User: The target is a bacterial transcriptional regulator of the HxlR family: MYKRKTLLDLSCGIRITMEIIGSKWKPCLIDALRETPKRPSQLHREIPEAISRVLDQNLRELEAHGIIEKKIYAELPPHSEYALTELGKSVLPLIDILDEWGENHRYIFEK
The starting antibody Fv, numbered sequentially along each chain (H: heavy, L: light, target residues unprefixed), is: VH: EVTLKESGPALVKPTQTLTLTCTFSGFSKKNKKRRFGWIRQPPGKALEWLANIFSEDIKRYNPSLKNRLTISKDTSKNQVVLTMTNMDPVDTATYYCARSKSDYFSVWGQGTMVTVSS VL: DIQMTQSPSSLSASVGDRVTITCLASEDLGLFVAWYQQKPGKAPKLLIYAGFALKSGVPSRFSGSGSGTDYTLTISSLQPEDFATYYCQQNKEYPWTFGGGTKVEIK

Co-folded model of the target and the binder:
């Protein structure tokens, strides 16, 4: 029997939430998509301190969990963008609470 | 701390274009996301959302007014500008600019009263 | 457009009273609700965001609750500085809309 990571997370709502958004960049990626769909290159420019491969992996994981979806525009040339799903949009108030708490506790890192 | 101050004419004649400027200050160098909105309040009445700006490429307008509104941001001057065309006496209100930190207005200016009359 | 129906439009209360203000939305808002306080001649001030979360510096006597289409602001023990007009706001979708306001007056 091989090890299954996801079975350990299902007993706790906090662990379920962290399985979905619990990485350094996933909350930032969700926030970056708040107002409009964006191309991967736009998201990389908005988070320049992140390694591109890590952002791309985070985007794939968010897509796999149904938080974001890829939209394809039939323009010339054709292009694709990521957008929040309805499930993804429902996370935004949680992101806002996390952001406010973090801003009020910057002093932890400025010592 | 973030502060906002509205400026513009107190009196505008019907059909004229209103231009309001919001001057902001107090953003830290580390906070690069500077998002703003405009809200108005007619005397004794409820608040009405007008427009948001997140960047020069990302703007949202109240669709009941969208053909009359233009919002822009000049970060070099620390200013947000709202332009509203074809003013009418029903547009008499206090106009507020506010910081739209996320999906809510966390900091408001004092507001500026604009009266539209002949 | 999401309609926000706020009630009552006004109420009179005494210091120490528990005050409840209601907003009904025309559709499910989830946590996309904020509450503002406005004193006469002043700009609105954010009290509650994300449905229930207190803005930093807001007294704990203020609370937000509700789900679906029904949302409530409660002041557990009214203080003299709480006499003001209160507005709910939905920020689920544009255009962002406000309730009509509830004026809380001295009894």
């Amino acid at each position: 029997m091989y090890k299954r990571k996801t079975l350990l997370d299902l007993s706790c709502g906090i662990r379920i939430t962290m399985e979905i958004i619990g990485s350094k960049w996933k909350p930032c990626l969700i926030d970056a998509l708040r107002e409009t769909p964006k191309r991967p290159s736009q998201l990389h420019r908005e988070i320049p301190e992140a390694i591109s491969r890590v952002l791309d992996q985070n985007l794939r994981e968010l897509e796999a969990h149904g938080i974001i979806e890829k939209k394809i525009y039939a323009e010339l040339p054709p292009h694709s963008e990521y957008a929040l799903t309805e499930l993804g949009k429902s996370v935004l108030p949680l992101i806002d609470i996390l952001d406010e708490w973090g801003e009020n506790h910057r002093y932890i890192f400025e010592k | 701390e973030v502060t906002l101050k509205e400026s513009g004419p107190a009196l505008v004649k019907p059909t004229q274009t209103l231009t309001l400027t919001c001057t902001f200050s107090g953003f830290s160098k580390k906070n690069k996301k500077r998002r703003f909105g405009w809200i108005r309040q007619p005397p004794g009445k409820a608040l009405e959302w007008l427009a948001n700006i997140f960047s020069e490429d990302i703007k949202r307008y109240n669709p009941s007014l969208k053909n009359r509104l233009t919002i822009s941001k000049d970060t070099s001057k620390n200013q947000v500008v709202l332009t509203m065309t074809n003013m009418d006496p029903v547009d008499t209100a206090t106009y507020y600019c506010a910081r739209s930190k996320s999906d809510y207005f966390s900091v408001w200016g004092q507001g500026t009263m604009v009266t539209v009359s002949s | 457009d999401i309609q926000m129906t706020q009630s009552p439009s006004s109420l009179s209360a005494s210091v120490g009273d528990r005050v409840t203000i209601t907003c009904l939305a025309s559709e499910d808002l989830g946590l996309f609700v904020a509450w503002y306080q406005q004193k006469p001649g002043k700009a609105p001030k954010l009290l509650i965001y994300a449905g229930f979360a207190l803005k930093s510096g807001v007294p704990s006597r203020f609370s937000g609750s509700g789900s679906g289409t029904d949302y409530t602001l409660t002041i557990s023990s009214l203080q003299p500085e709480d006499f003001a007009t209160y507005y709910c706001q939905q920020n689920k979708e544009y255009p962002w809309t406000f309730g009509g306001g509830t004026k809380v007056e001295i009894k």

Reply: All structures and binding effects here are model predictions, so experiments might show something different.

User: Classify the H:R35E+H:D103N+L:L29I variant as affinity-enhancing, affinity-reducing or neutral.

Reply: Neutral, as predicted, so the starting design remains the reference. The heavy-chain substitutions give up salt bridges to E35 and R34 but also relieve like-charge pairings with R34, E35 and D96, and these effects may cancel. Neither L:L29 nor L:I29 makes steady target contact.

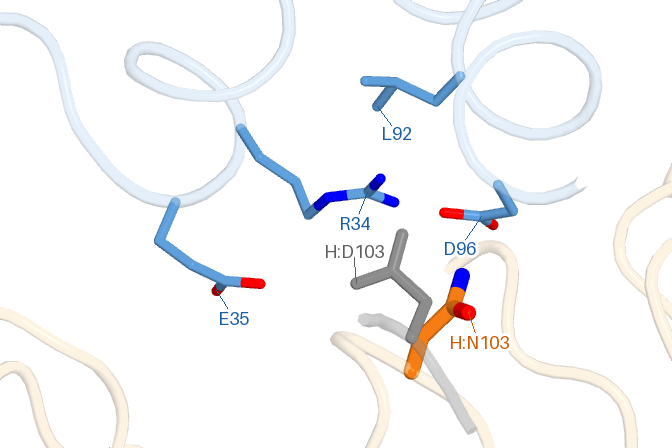
H:D103N beside R34, E35, L92 and D96, with the old side chain gray, the new one orange and target residues blue. Here and below, any dashes link polar atoms that lie close in one sampled model; the discussion ignores those that don't recur across predictions.

User: Tell me if H:K33Y+L:F32D compromises binding.

Reply: Yes, predicted binding is severely compromised. In the reference, H:K33 forms a salt bridge with D31, and L:F32 lies against helix residues K89, S90, L92 and P93. The variant cannot be placed reliably, perhaps because it loses the bridge, puts a charge against a partly nonpolar patch, or both.

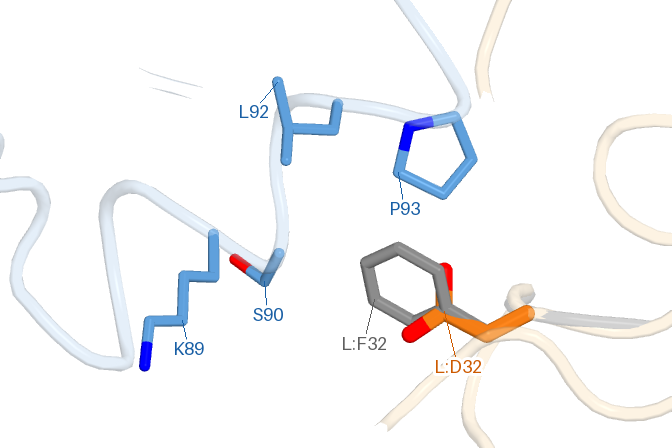
L:F32D laid onto the reference pose, with K89, S90, L92 and P93.

User: Describe how the H:K30Y variant binds compared with the reference.

Reply: It is predicted to bind more tightly and becomes the reference. The lysine in CDR-H1 has no lasting contact, whereas the tyrosine rests against R106 and hydrogen-bonds to E110. Its ring and hydroxyl appear to extend the interface.

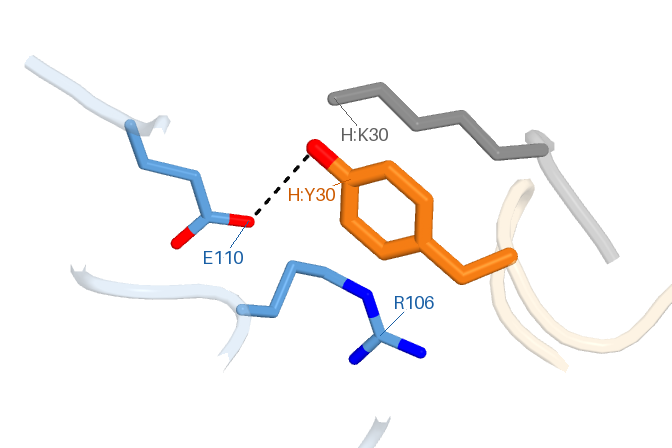
H:K30Y with R106 and E110.

User: What does H:F54W+H:D103Y+L:K92Y do to the strength of the complex?

Reply: It strengthens the modelled complex, and all three substitutions carry forward. H:W54 touches E35 as the phenylalanine does. H:Y103 in CDR-H3 trades a salt bridge with R34 and a like-charge pairing with E35 for hydrogen bonds to E35 and the R34 backbone, plus packing against R34 and L92. L:Y92 replaces an unengaged lysine, leaning on K89 and hydrogen-bonding to E86 and, through its backbone, to K89. This trial cannot divide the credit.

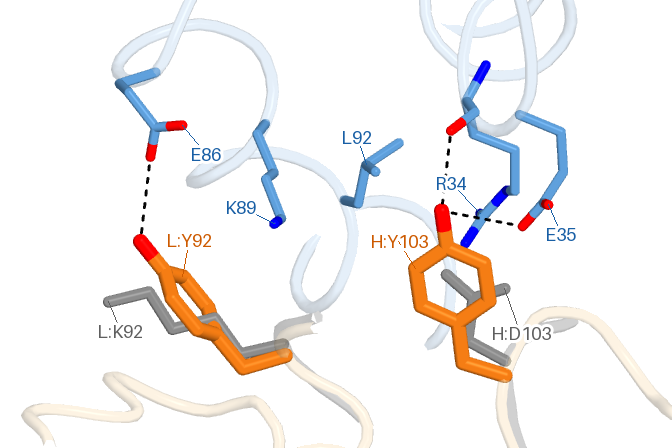
H:D103Y and L:K92Y among R34, E35, E86, K89 and L92.

User: Weaker or stronger: the binder with H:R34K+L:K55Y?

Reply: Neither, by prediction, and the reference stays. H:R34K involves no steady contact before or after. L:K55Y exchanges a salt bridge with E100 for packing against it, possibly an even trade.

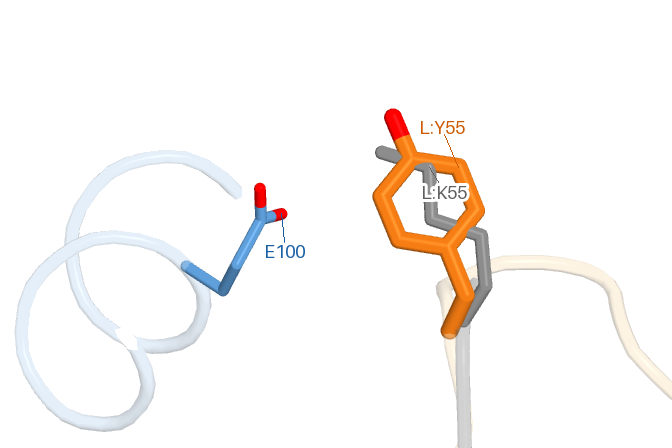
L:K55Y beside E100.

User: How would you classify the effect of L:L31F+L:F32Y+L:Y94I on affinity?

Reply: Strongly affinity-reducing in the model. L:F31 still meets P93, and L:Y32 hydrogen-bonds to the K89 backbone, but L:I94 loses the tyrosine's hold on E35. Elsewhere, despite some gains, the H:Y30 hydrogen bond to E110 and the L:K55 salt bridge to E100 disappear, suggesting a wider disturbance.

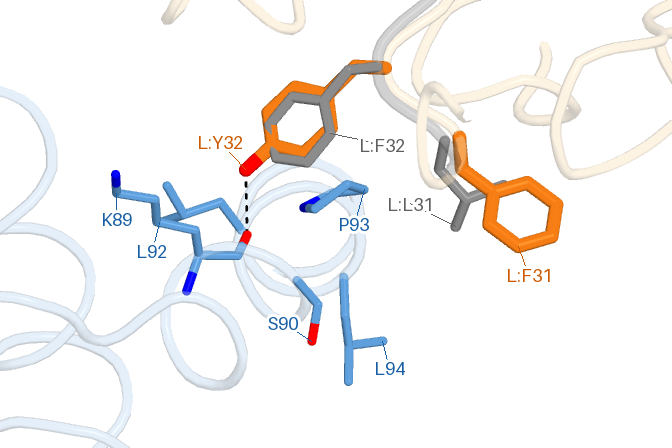
L:F32Y and L:L31F with K89, S90, L92, P93 and L94.

User: Does L:A53N+L:Y94G compromise binding?

Reply: Yes, expected binding drops sharply, and no dependable pose emerges. In the reference, L:A53 sits against I97 and L:Y94 hydrogen-bonds to E35. A larger, polar asparagine may suit I97 poorly, while glycine removes the side chain that reaches E35.

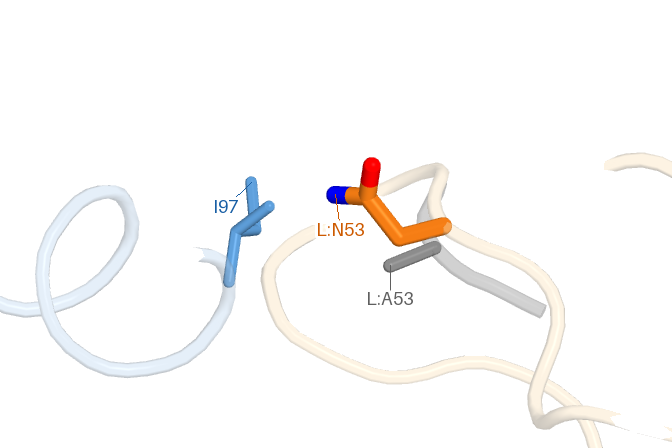
L:A53N next to I97.

User: How does the H:Y103E+L:Y92K variant bind relative to the reference?

Reply: It is computed to bind more weakly. H:E103 forms a salt bridge with R34 but brings negative charge close to E35, and L:K92 lets go of E86 and K89. The bridge apparently cannot make up for both tyrosines' packing and hydrogen bonds.

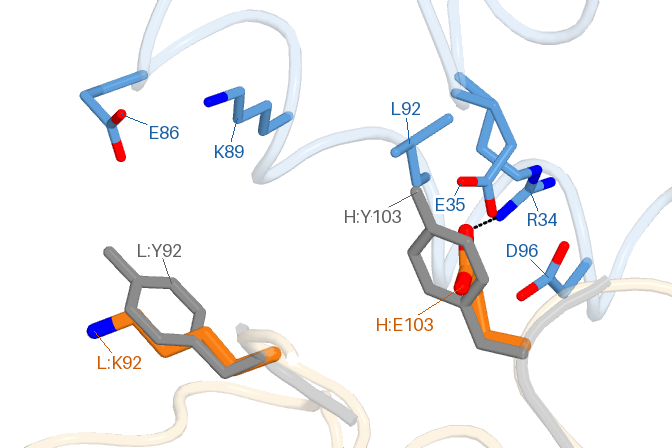
H:Y103E and L:Y92K with R34, E35, E86, K89, L92 and D96.

User: What does H:Y30N+L:Y49R do to the complex?

Reply: It greatly weakens the predicted complex. The substitutions remove the H:Y30 ring from R106 and E110, and the framework L:Y49 ring from D96, I97 and E100. Arginine might seem suited to those acids, but the variant's placement is too uncertain to show any new contacts.

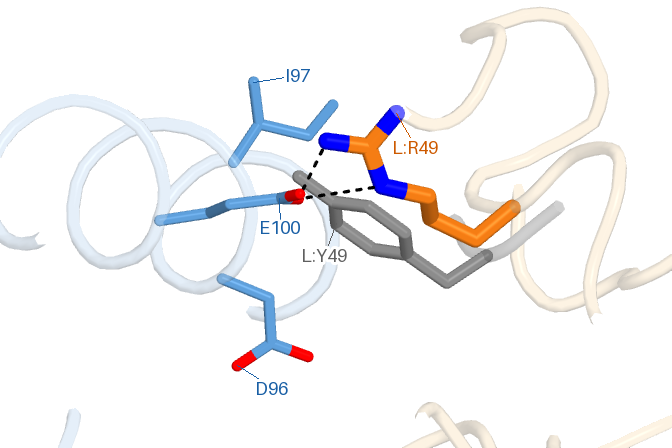
L:Y49R with D96, I97 and E100.

User: Weaker or stronger with H:Y103D+L:F52Y+L:A53K?

Reply: Much weaker in the prediction, with no trustworthy pose. In the reference, H:Y103 engages R34, E35 and L92, while L:F52 and L:A53 both touch I97. Losing the tyrosine could hurt, as could crowding nonpolar I97 with a lysine or a hydroxyl.

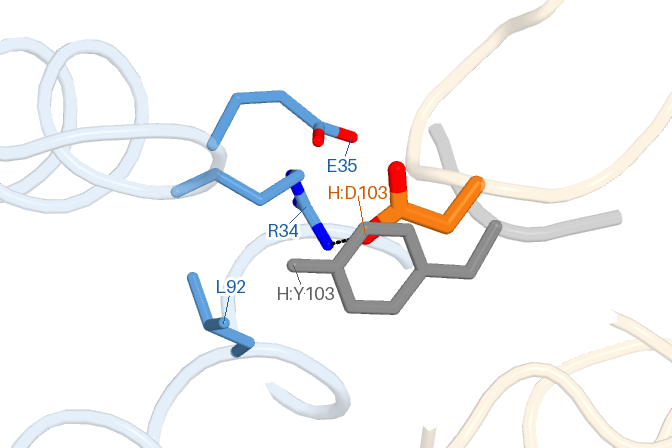
H:Y103D with R34, E35 and L92.

User: Classify L:L31I by its effect on affinity.

Reply: It is predicted to be strongly affinity-reducing. L:L31 in CDR-L1 rests on P93, and the isoleucine variant has no reliable placement. Both side chains are nonpolar and equal in size, so shape is the likely issue: isoleucine branches closer to the backbone.

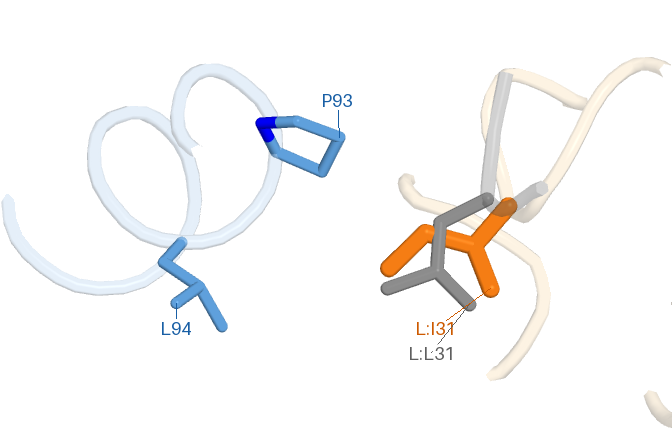
L:L31I beside P93 and L94.

User: Tell me whether L:L31E+L:F32Y compromises binding.

Reply: Yes, modelled binding suffers badly. L:L31 and L:F32 together cover P93, and the variant's own contacts are uncertain. A carboxylate probably fits poorly against proline, though the added hydroxyl may share the blame.

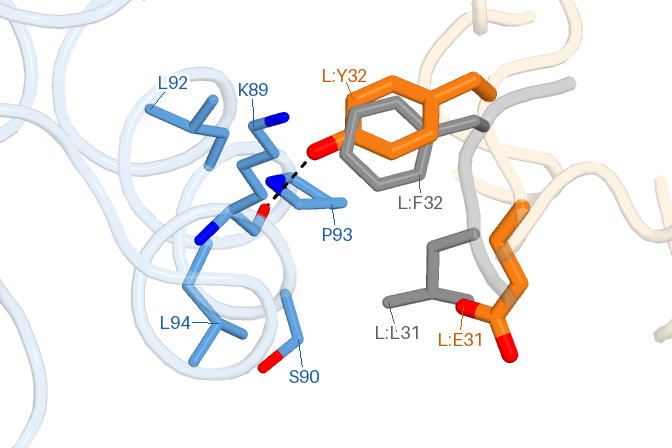
L:F32Y and L:L31E with K89, S90, L92, P93 and L94.

User: Describe how H:Y103F compares with the reference.

Reply: It is expected to bind more weakly. Phenylalanine keeps the packing against R34 and L92 but loses the hydrogen bonds to E35 and the R34 backbone. Only the hydroxyl is removed, so those bonds very likely contribute.

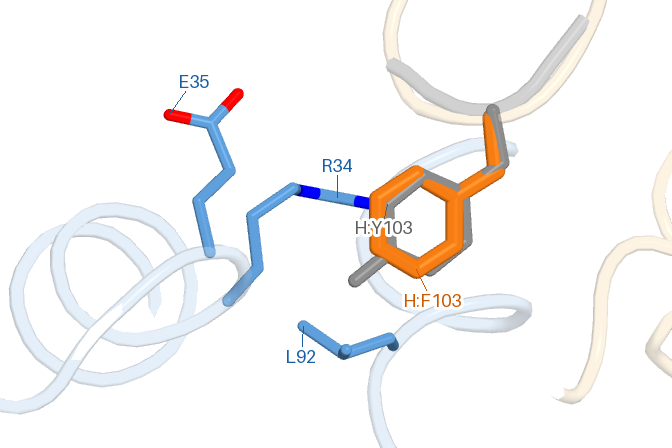
H:Y103F with R34, E35 and L92.

User: What does H:S102G+L:K55Y do to the strength of the complex?

Reply: It strengthens the predicted complex, making this the new reference. H:G102 loses the serine's hydrogen bond to D96 and only grazes R34 and D96, while L:Y55 again replaces the E100 salt bridge with packing. These contacts don't explain the gain. Since L:K55Y is neutral alongside H:R34K, glycine may help CDR-H3 settle, but it is not tested alone.

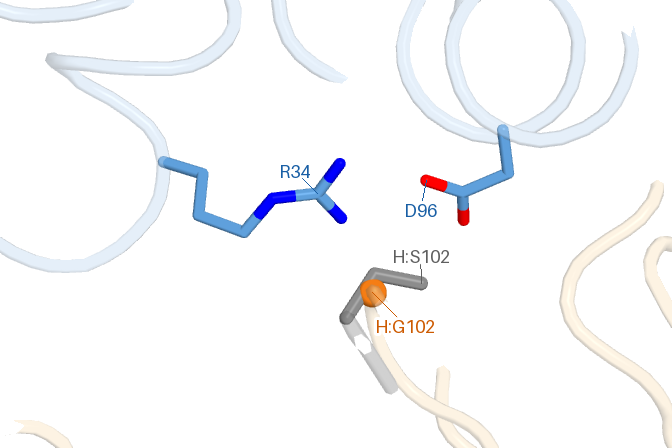
H:S102G near R34 and D96.

User: Weaker or stronger: the binder with H:R34K+H:Y104F+L:G51A?

Reply: Neither, as computed, so the reference holds. H:F104 stays against D96 and E100 without the tyrosine's hydrogen bond to E100, and H:K101 gains packing there. The other substituted positions make no steady target contact.

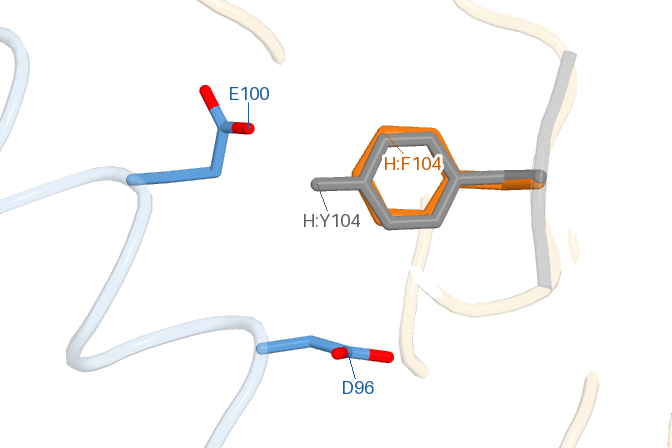
H:Y104F with D96 and E100.

User: Classify H:R35W+H:S55D as enhancing, reducing or neutral.

Reply: Neutral for predicted affinity, and not carried forward. H:W35 replaces a like-charge pairing with R34 by packing against it. H:D55, like the serine, makes no stable contact, but neighbouring H:E56 now approaches E46, a repulsion that may offset any benefit.

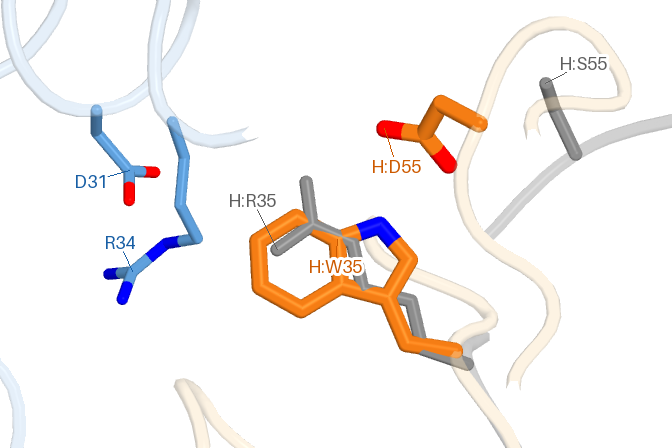
H:R35W and H:S55D with D31 and R34.

User: Does H:Y104F+L:E93N compromise binding?

Reply: No, predicted binding is intact but no better, so the reference stands. H:F104 keeps D96 and loses E100, while L:N93 adds a hydrogen bond to K89 from a previously unengaged position. The H:Y104 hydroxyl again looks dispensable, although new contacts could be compensating.

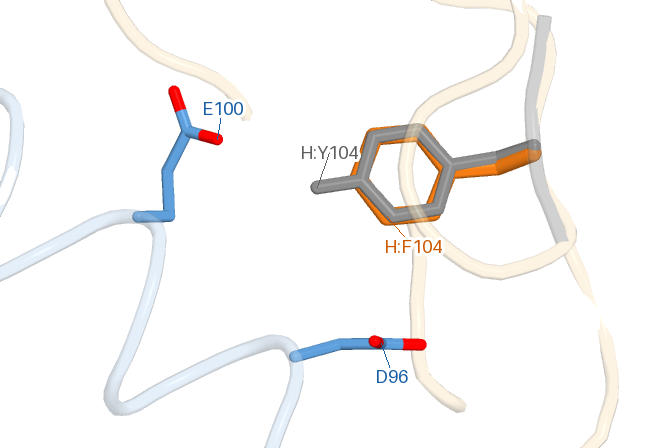
H:Y104F beside D96 and E100.

User: Which design is best overall?

Reply: The one carrying H:K30Y+H:F54W+H:S102G+H:D103Y+L:K55Y+L:K92Y. It is predicted to bind far better than the start, with moderate confidence in its interface.
Its sequence is: VH: EVTLKESGPALVKPTQTLTLTCTFSGFSKYNKKRRFGWIRQPPGKALEWLANIWSEDIKRYNPSLKNRLTISKDTSKNQVVLTMTNMDPVDTATYYCARSKGYYFSVWGQGTMVTVSS VL: DIQMTQSPSSLSASVGDRVTITCLASEDLGLFVAWYQQKPGKAPKLLIYAGFALYSGVPSRFSGSGSGTDYTLTISSLQPEDFATYYCQQNYEYPWTFGGGTKVEIK

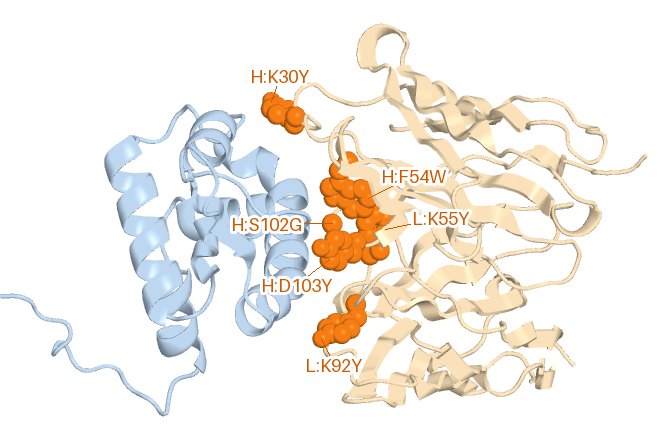
The whole final complex, target pale blue and binder pale orange, with side chains that differ from the start as orange spheres.

User: What does this target want from a binder?

Reply: The predictions favor close-fitting, largely nonpolar side chains over the helical patch at P93 and I97: leucine at L:31, aromatic rings at L:32, L:49 and L:52, and small alanines at L:50 and L:53.

Around that patch, they favor tyrosines that both pack and hydrogen-bond: H:Y30 at R106 and E110, H:Y103 at R34 and E35, L:Y92 at E86 and K89, and L:Y94 at E35. Single substitutions support the first two, while the others rest on combined changes. Basic H:K33, H:R60 and H:K101 supply salt bridges to the target's acids, and H:G102 with L:Y55 is favored as a pair.

The predictions argue against reshaping L:L31, even to isoleucine, and against dropping the H:Y103 hydroxyl. Combined substitutions also warn against bringing charged or polar side chains to P93 and I97, or removing L:Y94.